# Substitutions in an antibody Fv modelled against a RelE/ParE family toxin

The target was a type II toxin-antitoxin system RelE/ParE family toxin from Mucilaginibacter.

Target sequence: MSFEFRTIPNFDRELKKLAKKYPSIKQDVSELAKSLIENPFQGESLSKNCFKVRMKITSKMAGKSGGSRVITCVKVLKERITLVSIYDKSDMENISDNFLDQVLADNGLIYTSL

Starting Fv, numbered sequentially along each chain: VH: QVQLVQSGAEVKKPGESVKVSCKASGYTDDNYMDHWVRQAPGQGLEWMGWILQRLELWQYNEKFKGRVTITADKSTSTAYMELSSLRSEDTAVYYCARKHDGLHYWGQGTTVTVSS VL: DIQMTQSPSSLSASVGDRVTITCKASQNIRGGVAWYQQKPGKAPKLLISSRNSSYSGVPSRFSGSGSGTDFTLTISSLQPEDFATYFCQQKKRYPKTFGQGTKVEIK

Co-folded model of the target and the binder:
């Protein structure tokens, strides 16, 4: 099954912030997108059809541990993957349930097909 | 609803470059992936790459590595595909395409002819 | 890359006939196939994603079936407007790849 990508304002803001710090980040996301097309459900399953996907930050090399996390929301019937959030693991270990719920609600990303 | 209008036909010589435009109109935003696909005469379709205009994210078919560049201009709602170092086998109709709610919208196609 | 092999390359049929076009993937793509219709001088049009023709504007006479590596497009009762070339596409992996096409001619 082939999926198309979308982003939401939260992801856009977070990516822009990381892009200032990590010049490779947009290319890293593009490579992740290729992998997500082949395996839309990869990563750690969160509730509400969301997944936490690990992504290496290429410009964060040389003795730095961790990378980033990308939160996806998969709508199977629409064949769509929405990039919901991206964050540096060193800044945050896990996205809070309340924050995720609010971001999903603000963008019409709910459990049911719509 | 969504209309994709492409630039006109091009005649090129081997070694030159071509840049095809695809302007979106109707009720659109920049939160979609645009795909580029080509079709050589009497042949099937070949996927070239995609761009997500909103964040300038992109992916290319490795077959075209180093020769294809896909860009977008948000202010004009226009995507571009540039193919360099043209060869005779690059003679094809080039299409832009966009998916919305399971429907694909296609441009009318741009014929590029590469001849000596 | 996943190769899509389509058959037949062409066929002739009469209005009202049931037409079947097959597509074979070089690797298991599960249900990740789409079917397109292309009329001369026009861009391709999506007919079937890996489900039935629930997308708007596609006549119910078009149906897709199959899984794994073997896929079929069926036109249950051929109409004059169905004269076209049909392509399958695998959507499992990049690069997305297409079959070479099947030209359907109306007798």
């Amino acid at each position: 099954m082939s999926f198309e990508f979308r982003t939401i304002p939260n992801f856009d803001r977070e990516l822009k912030k990381l892009a200032k710090k990590y010049p490779s980040i947009k290319q890293d996301v593009s490579e992740l997108a290729k992998s997500l097309i082949e395996n839309p459900f990869q990563g750690e399953s969160l509730s509400k059809n969301c997944f936490k996907v690990r992504m290496k930050i290429t410009s964060k090399m040389a003795g730095k541990s961790g990378g980033s996390r990308v939160i996806t929301c998969v709508k199977v019937l629409k064949e769509r993957i929405t990039l919901v959030s991206i964050y540096d693991k060193s800044d945050m270990e896990n996205i809070s349930d309340n924050f995720l719920d609010q971001v999903l609600a603000d963008n019409g990303l709910i459990y049911t097909s719509l | 609803q969504v209309q994709l209008v492409q630039s006109g036909a091009e005649v090129k010589k081997p070694g030159e470059s071509v840049k095809v435009s695809c302007k979106a109109s109707g009720y659109t935003d920049d939160n979609y992936m645009d795909h580029w696909v080509r079709q050589a005469p009497g042949q099937g379709l070949e996927w070239m790459g995609w761009i997500l205009q909103r964040l300038e994210l992109w992916q290319y078919n490795e077959k075209f590595k180093g020769r294809v560049t896909i860009t977008a201009d948000k202010s004009t709602s226009t995507a571009y595909m540039e193919l360099s170092s043209l060869r005779s086998e690059d003679t094809a109709v080039y299409y832009c395409a966009r998916k919305h709610d399971g429907l694909h919208y296609w441009g009318q196609g741009t014929t590029v002819t590469v001849s000596s | 890359d996943i190769q899509m092999t389509q058959s037949p390359s062409s066929l002739s049929a009469s209005v009202g006939d049931r037409v079947t076009i097959t597509c074979k993937a070089s690797q298991n793509i599960r249900g990740g196939v789409a079917w397109y219709q292309q009329k001369p001088g026009k861009a391709p049009k999506l007919l079937i994603s890996s489900r039935n023709s629930s997308y708007s504007g596609v006549p119910s006479r078009f149906s897709g079936s199959g899984s794994g590596t073997d896929f079929t497009l069926t036109i249950s009762s051929l109409q004059p407007e169905d004269f076209a070339t049909y392509f399958c596409q695998q959507k499992k992996r990049y690069p997305k790849t297409f079959g070479q096409g099947t030209k359907v001619e109306i007798k």

All structures and binding effects were computational predictions, not measurements.

## Round 1

Predicted affinity fell sharply with VH M33N, L52G, R54Y and K99Y. In the starting design, VH M33 in CDR-H1 lay against target E4 and F5, which VH L52 also grazed at F5. VH R54 and K99 formed salt bridges with target D12 and E79, respectively. The variant could not be placed reliably, plausibly because it gave up both positive charges and much hydrophobic surface.

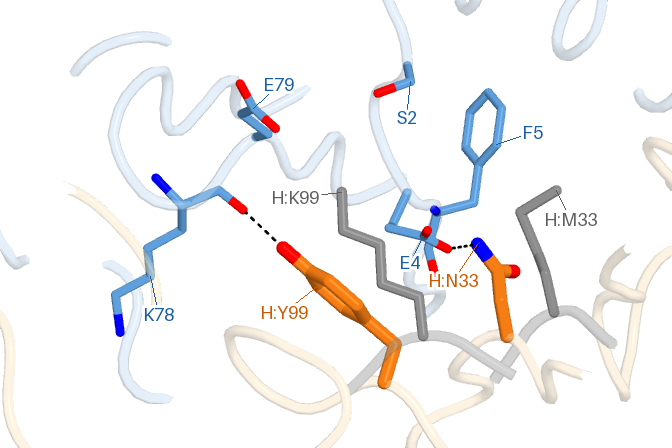
VH K99Y and M33N near target E4, F5 and E79, with old side chains gray, new ones orange and target residues blue. These views use one predicted model apiece and draw its polar contacts as dashes; the text goes by what most predictions agree on, which may be fewer bonds.

## Round 2

VH K99R and G102P with VL Y94Q scored above the starting design and became the template, the running best. In CDR-H3, VH R99 kept the salt bridge to target E79 and added a hydrogen bond to the target S2 backbone, consistent with arginine's extra donors. VL Q94 traded tyrosine's contact with target I37 for packing and a backbone hydrogen bond at E38. VH P102 made no lasting contact, and VL K91 lost its bridge to target E79.

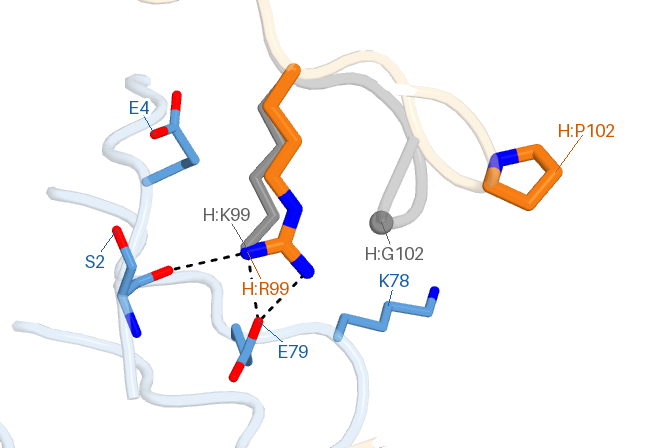
VH K99R and G102P near target S2, E4 and E79.

## Round 3

VH M33Q and D101G with VL R51Y were computed to be strongly unfavorable. The replaced residues had, respectively, covered target E4 and F5, brushed K78 and rested on V76. No dependable binding mode emerged to distinguish their effects.

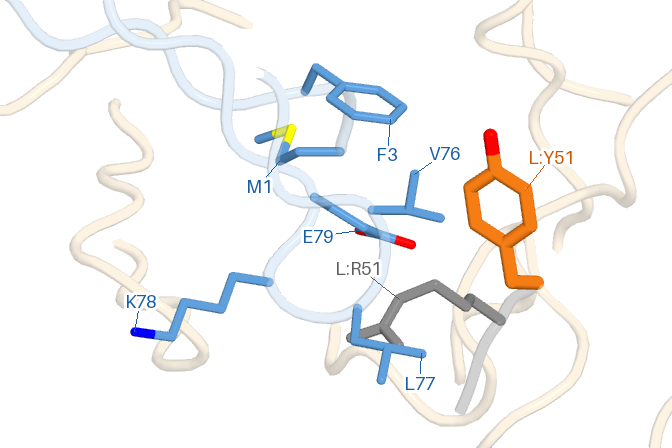
VL R51Y near target F3, V76 and E79.

## Round 4

VH Y32D and D101N with VL R51K scored far below the template, leaving the binding geometry uncertain. VH Y32 had lain against target R6, VH D101 had skimmed K78, and VL R51 had contacted V76. Aspartate might have complemented target R6 in charge, but it lacked the ring's broad packing surface.

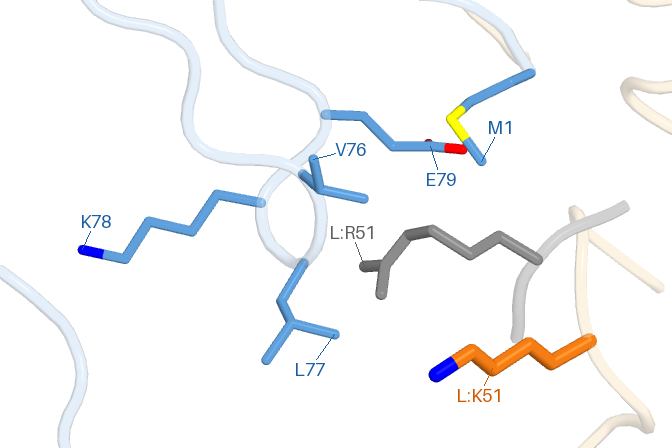
VL R51K, overlaid on the earlier design's pose, near target V76, K78 and E79.

## Round 5

With VH W58Y and R99G plus VL G31A and R51H, predicted affinity was much lower, and no reliable complex formed. Glycine removed the side chain that paired with target E79 and contacted S2 and E4, the likeliest cost. The other positions had offered less: a backbone hydrogen bond from VH W58 to target S30, a glancing touch of VL G31 on M1, and VL R51 against V76.

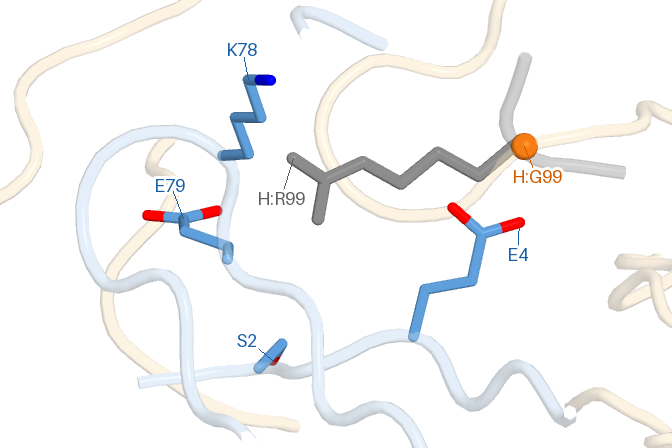
VH R99G near target S2, E4 and E79.

## Round 6

The modelled interface deteriorated with VH Y32L and D101G plus VL K92I. Leucine only grazed target R6, where tyrosine had packed, and the light contacts of VH 101 with target K78 and VL 92 with I37 disappeared. VH N31 lost a backbone hydrogen bond to target R6. VH D29 gained a salt bridge there, which evidently did not compensate.

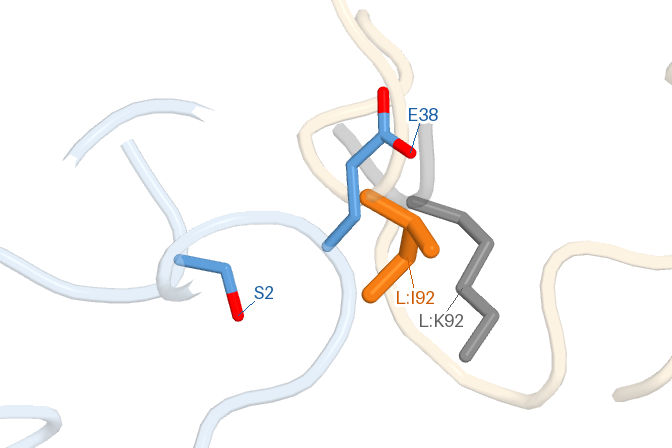
VL K92I near target S2 and E38.

## Round 7

VH L52V and L57N with VL R93P lowered predicted affinity steeply and left no trustworthy pose. In CDR-H2, VH L52 had just reached target F5 and T7, while VH L57 sat against V29. Shortening one leucine and making the other polar may have weakened this packing. Proline could also have strained CDR-L3, where VL R93 had only brushed target E38.

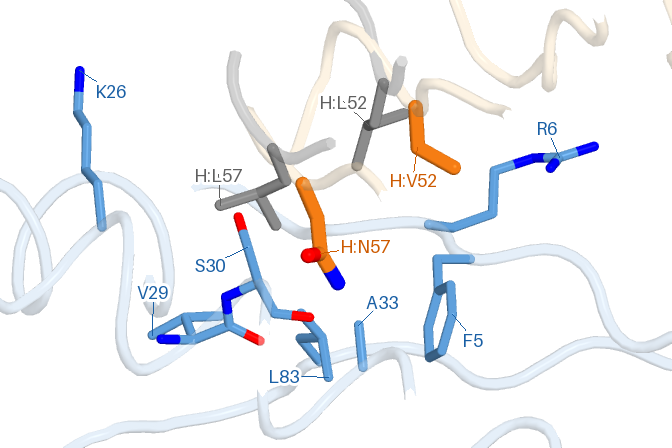
VH L57N and L52V, overlaid on the earlier design's pose, near target F5, V29 and S30.

## Round 8

The pair VH M33Q and R54K scored far below the template and could not be positioned with confidence. Lysine retained the charge with which VH R54 had bridged to target D12. Glutamine put a polar amide where methionine had met target E4 and the ring of F5, making it the more suspect substitution.

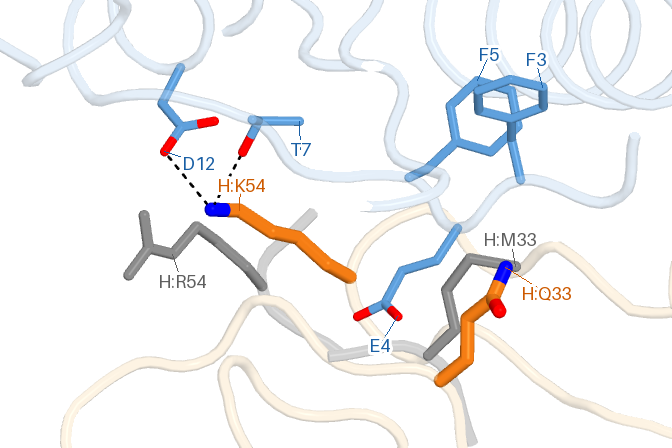
VH M33Q and R54K near target E4, F5 and D12.

## Round 9

Predicted affinity rose with VH L52Y and H104D plus VL R30G and R51Y, and all were carried forward. VH Y52 turned leucine's marginal contact into packing against target F5 and T7, with a hydrogen bond to the T7 backbone. In CDR-L2, VL Y51 extended arginine's contact with target V76 to F3 and E79. Both rings appeared to suit these partly hydrophobic, partly polar patches, although neither was tested alone.

VH D104 just reached target M1, and VL position 30 stayed clear of the target. VL K91 regained its bridge to target E79, while VH W50 lost contact with A33, and VH L55 with F11 and L15.

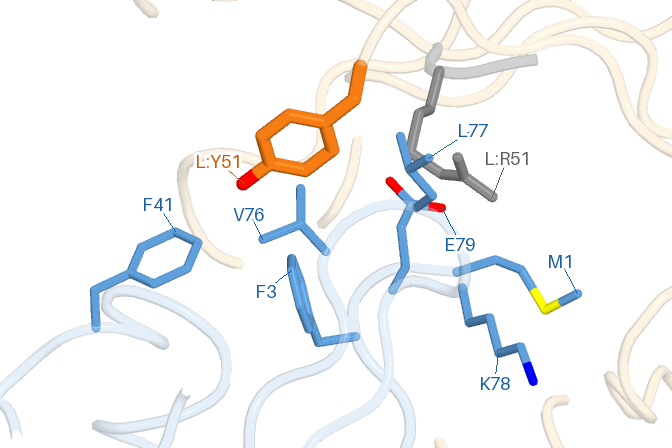
VL R51Y near target F3, V76 and E79.

## Round 10

VH Y32L with VL K91E was computed to be unfavorable. VL K91 had bridged to target E79, contacted M1 and S2, and hydrogen-bonded to the M1 backbone. Glutamate kept only a faint touch on target S2, plausibly because the acidic surroundings repelled it. The binder shifted, breaking the bridge from VH R99 to target E79, and VH position 32 lost its weak contact with R6.

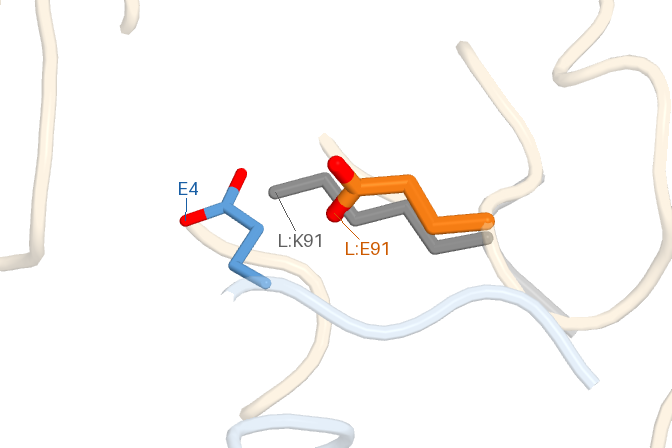
VL K91E near target E4, with the old binder overlaid on the new pose.

## Round 11

The modelled interface deteriorated severely with VH Y52R and R99K plus VL Y55R, and no pose was dependable. Arginines displaced the tyrosine at VH 52, which had covered target F5 and T7, and the one at VL 55, which had hydrogen-bonded to E79. Lysine at VH 99 had bridged to target E79 in the starting design, so the lost tyrosines seemed the likelier cause.

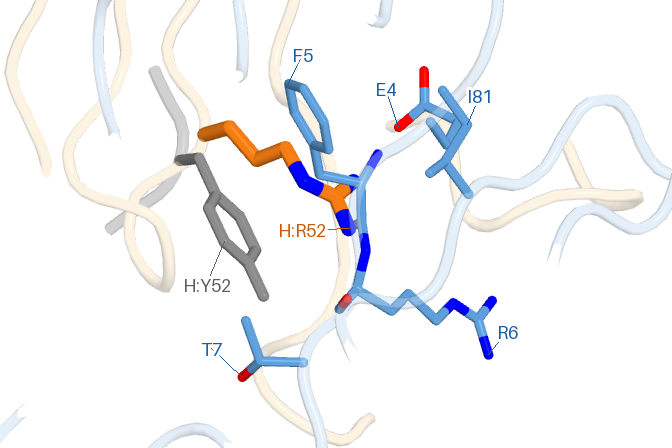
VH Y52R, overlaid on the earlier design's pose, near target F5, R6 and T7.

## Round 12

VH Y32S, R54Q, L57D and R99W together gave much lower predicted affinity and an unresolved binding mode. As in round 1, the charges facing target D12 and E79 were both removed. Smaller polar residues also replaced VH L57, against target S30, and VH Y32, at the edge of R6.

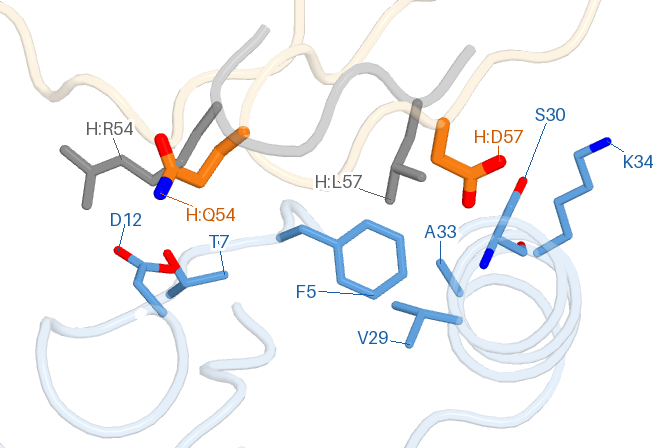
VH L57D and R54Q, overlaid on the earlier design's pose, near target D12, V29 and S30.

## Round 13

VH N31L and L55F were computed to be highly unfavorable, with no credible placement on the target. In CDR-H1, VH N31 had contacted target R6 and hydrogen-bonded to the T7 backbone, a bond that leucine's side chain cannot make. Phenylalanine may also have been too bulky where VH L55 met target T7.

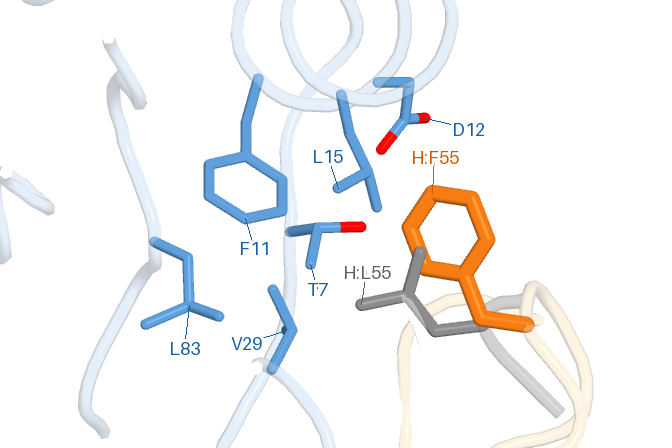
VH L55F near target T7, F11 and L15.

## Round 14

The modelled interface improved with VL G31N and G32F, giving a new template. Neither CDR-L1 glycine had held a steady contact. VL N31 still made none, but VL F32 settled against target P40, a natural partner for an aromatic ring. New hydrogen bonds linked VL S49 and the VL Y51 backbone to target E79, and VL N52 to the target L77 backbone. VH W50 lost contact with target I37.

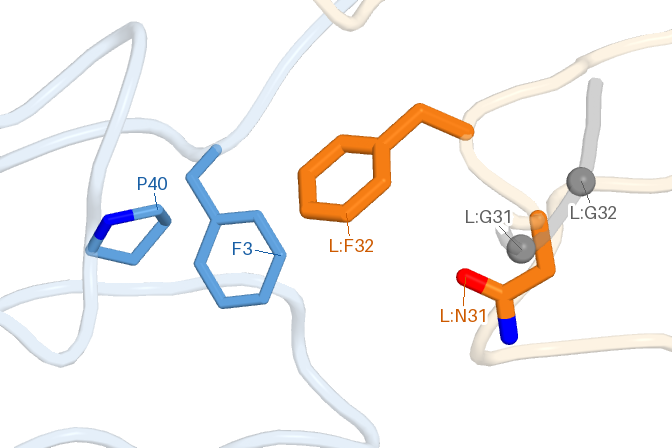
VL G32F and G31N near target F3 and P40.

## Round 15

Predicted affinity fell heavily with VH Y32W, M33I, R99K and D104I, and the complex became uncertain. The replaced residues had contacted, in order, target R6; E4, F5 and I37; S2, E4 and E79; and M1. Branched isoleucine may have fitted less well than flexible methionine, but no single cause could be assigned.

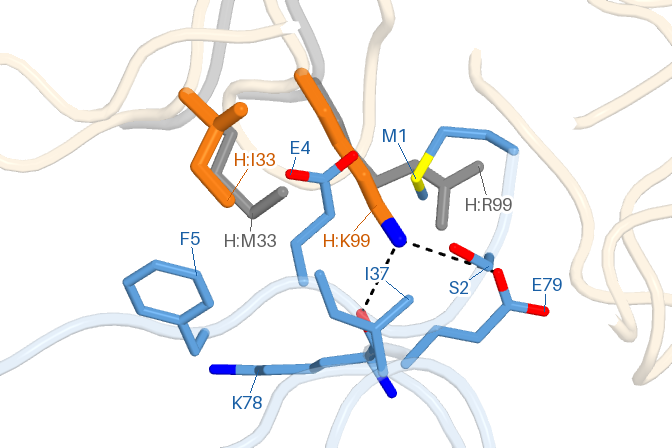
VH R99K and M33I near target E4, F5, I37 and E79.

## Round 16

VH R54K, H100D and D101G scored above the template and were retained. VH K54 kept the salt bridge to target D12 and added hydrogen bonds to the T7 backbone and side chain. Where histidine had made no lasting contact, VH D100 bridged to target R6 and R80, matching their positive charge. VH G101 gave up packing against target K78, and VH R99 lost its hydrogen bond to S2. Because R54K and D101G had both appeared in lower-scoring variants, they either depended on context or had been outweighed there.

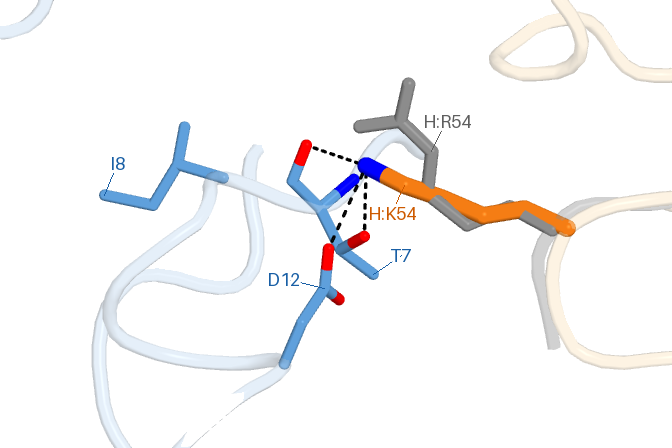
VH R54K near target T7, I8 and D12.

## Round 17

VH M33Q with VL R93S scored far below the template. VH Q33 still contacted target E4 and F5 and even gained a hydrogen bond to the F5 backbone, while VL position 93 remained marginal at target E38. Nearby, VH Y52 lost contact with target R6, VH K54 its hydrogen bond to the T7 backbone, and VH L55 its contact with L15. CDR-H2 may have been less well seated, although these changes explained the large drop only partly.

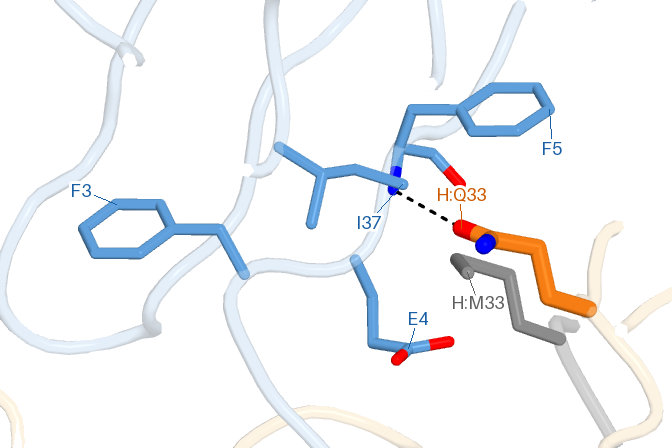
VH M33Q near target E4, F5 and I37.

## Final design and what the predictions favored

The round 16 design was the best overall, with a confidently modelled interface and far higher predicted affinity than the start. It carried VH L52Y, R54K, K99R, H100D, D101G, G102P and H104D, and VL R30G, G31N, G32F, R51Y and Y94Q.

Final Fv: VH: QVQLVQSGAEVKKPGESVKVSCKASGYTDDNYMDHWVRQAPGQGLEWMGWIYQKLELWQYNEKFKGRVTITADKSTSTAYMELSSLRSEDTAVYYCARRDGPLDYWGQGTTVTVSS VL: DIQMTQSPSSLSASVGDRVTITCKASQNIGNFVAWYQQKPGKAPKLLISSYNSSYSGVPSRFSGSGSGTDFTLTISSLQPEDFATYFCQQKKRQPKTFGQGTKVEIK

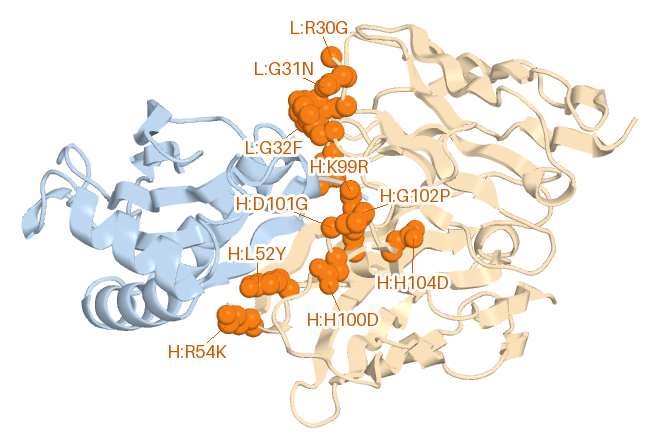
The whole final complex, with the target pale blue, the binder pale orange and side chains that differ from the start as orange spheres.

Substitutions were always made in groups, so preferences at individual positions remained inferences. The predictions favored gripping the target's N-terminal segment, M1 to T7, from both chains. VH M33 and Y52 lay over target F5, VH N31 and Y52 hydrogen-bonded to the T7 backbone, and aromatic VL F32 and Y51 covered the F3, P40, F41 and V76 patch. VH L55 and L57 added contacts with the target's helices.

The predictions also favored matched charges: VH R99 and VL K91 at target E79, lysine or arginine at VH 54 opposite D12, and aspartate at VH 100 between R6 and R80. Every variant that replaced VH M33, Y32 or L57 scored lower, even when it gained a hydrogen bond. The changes to avoid were these, along with uncharged residues at VH 54 or 99 and an acid at VL 91.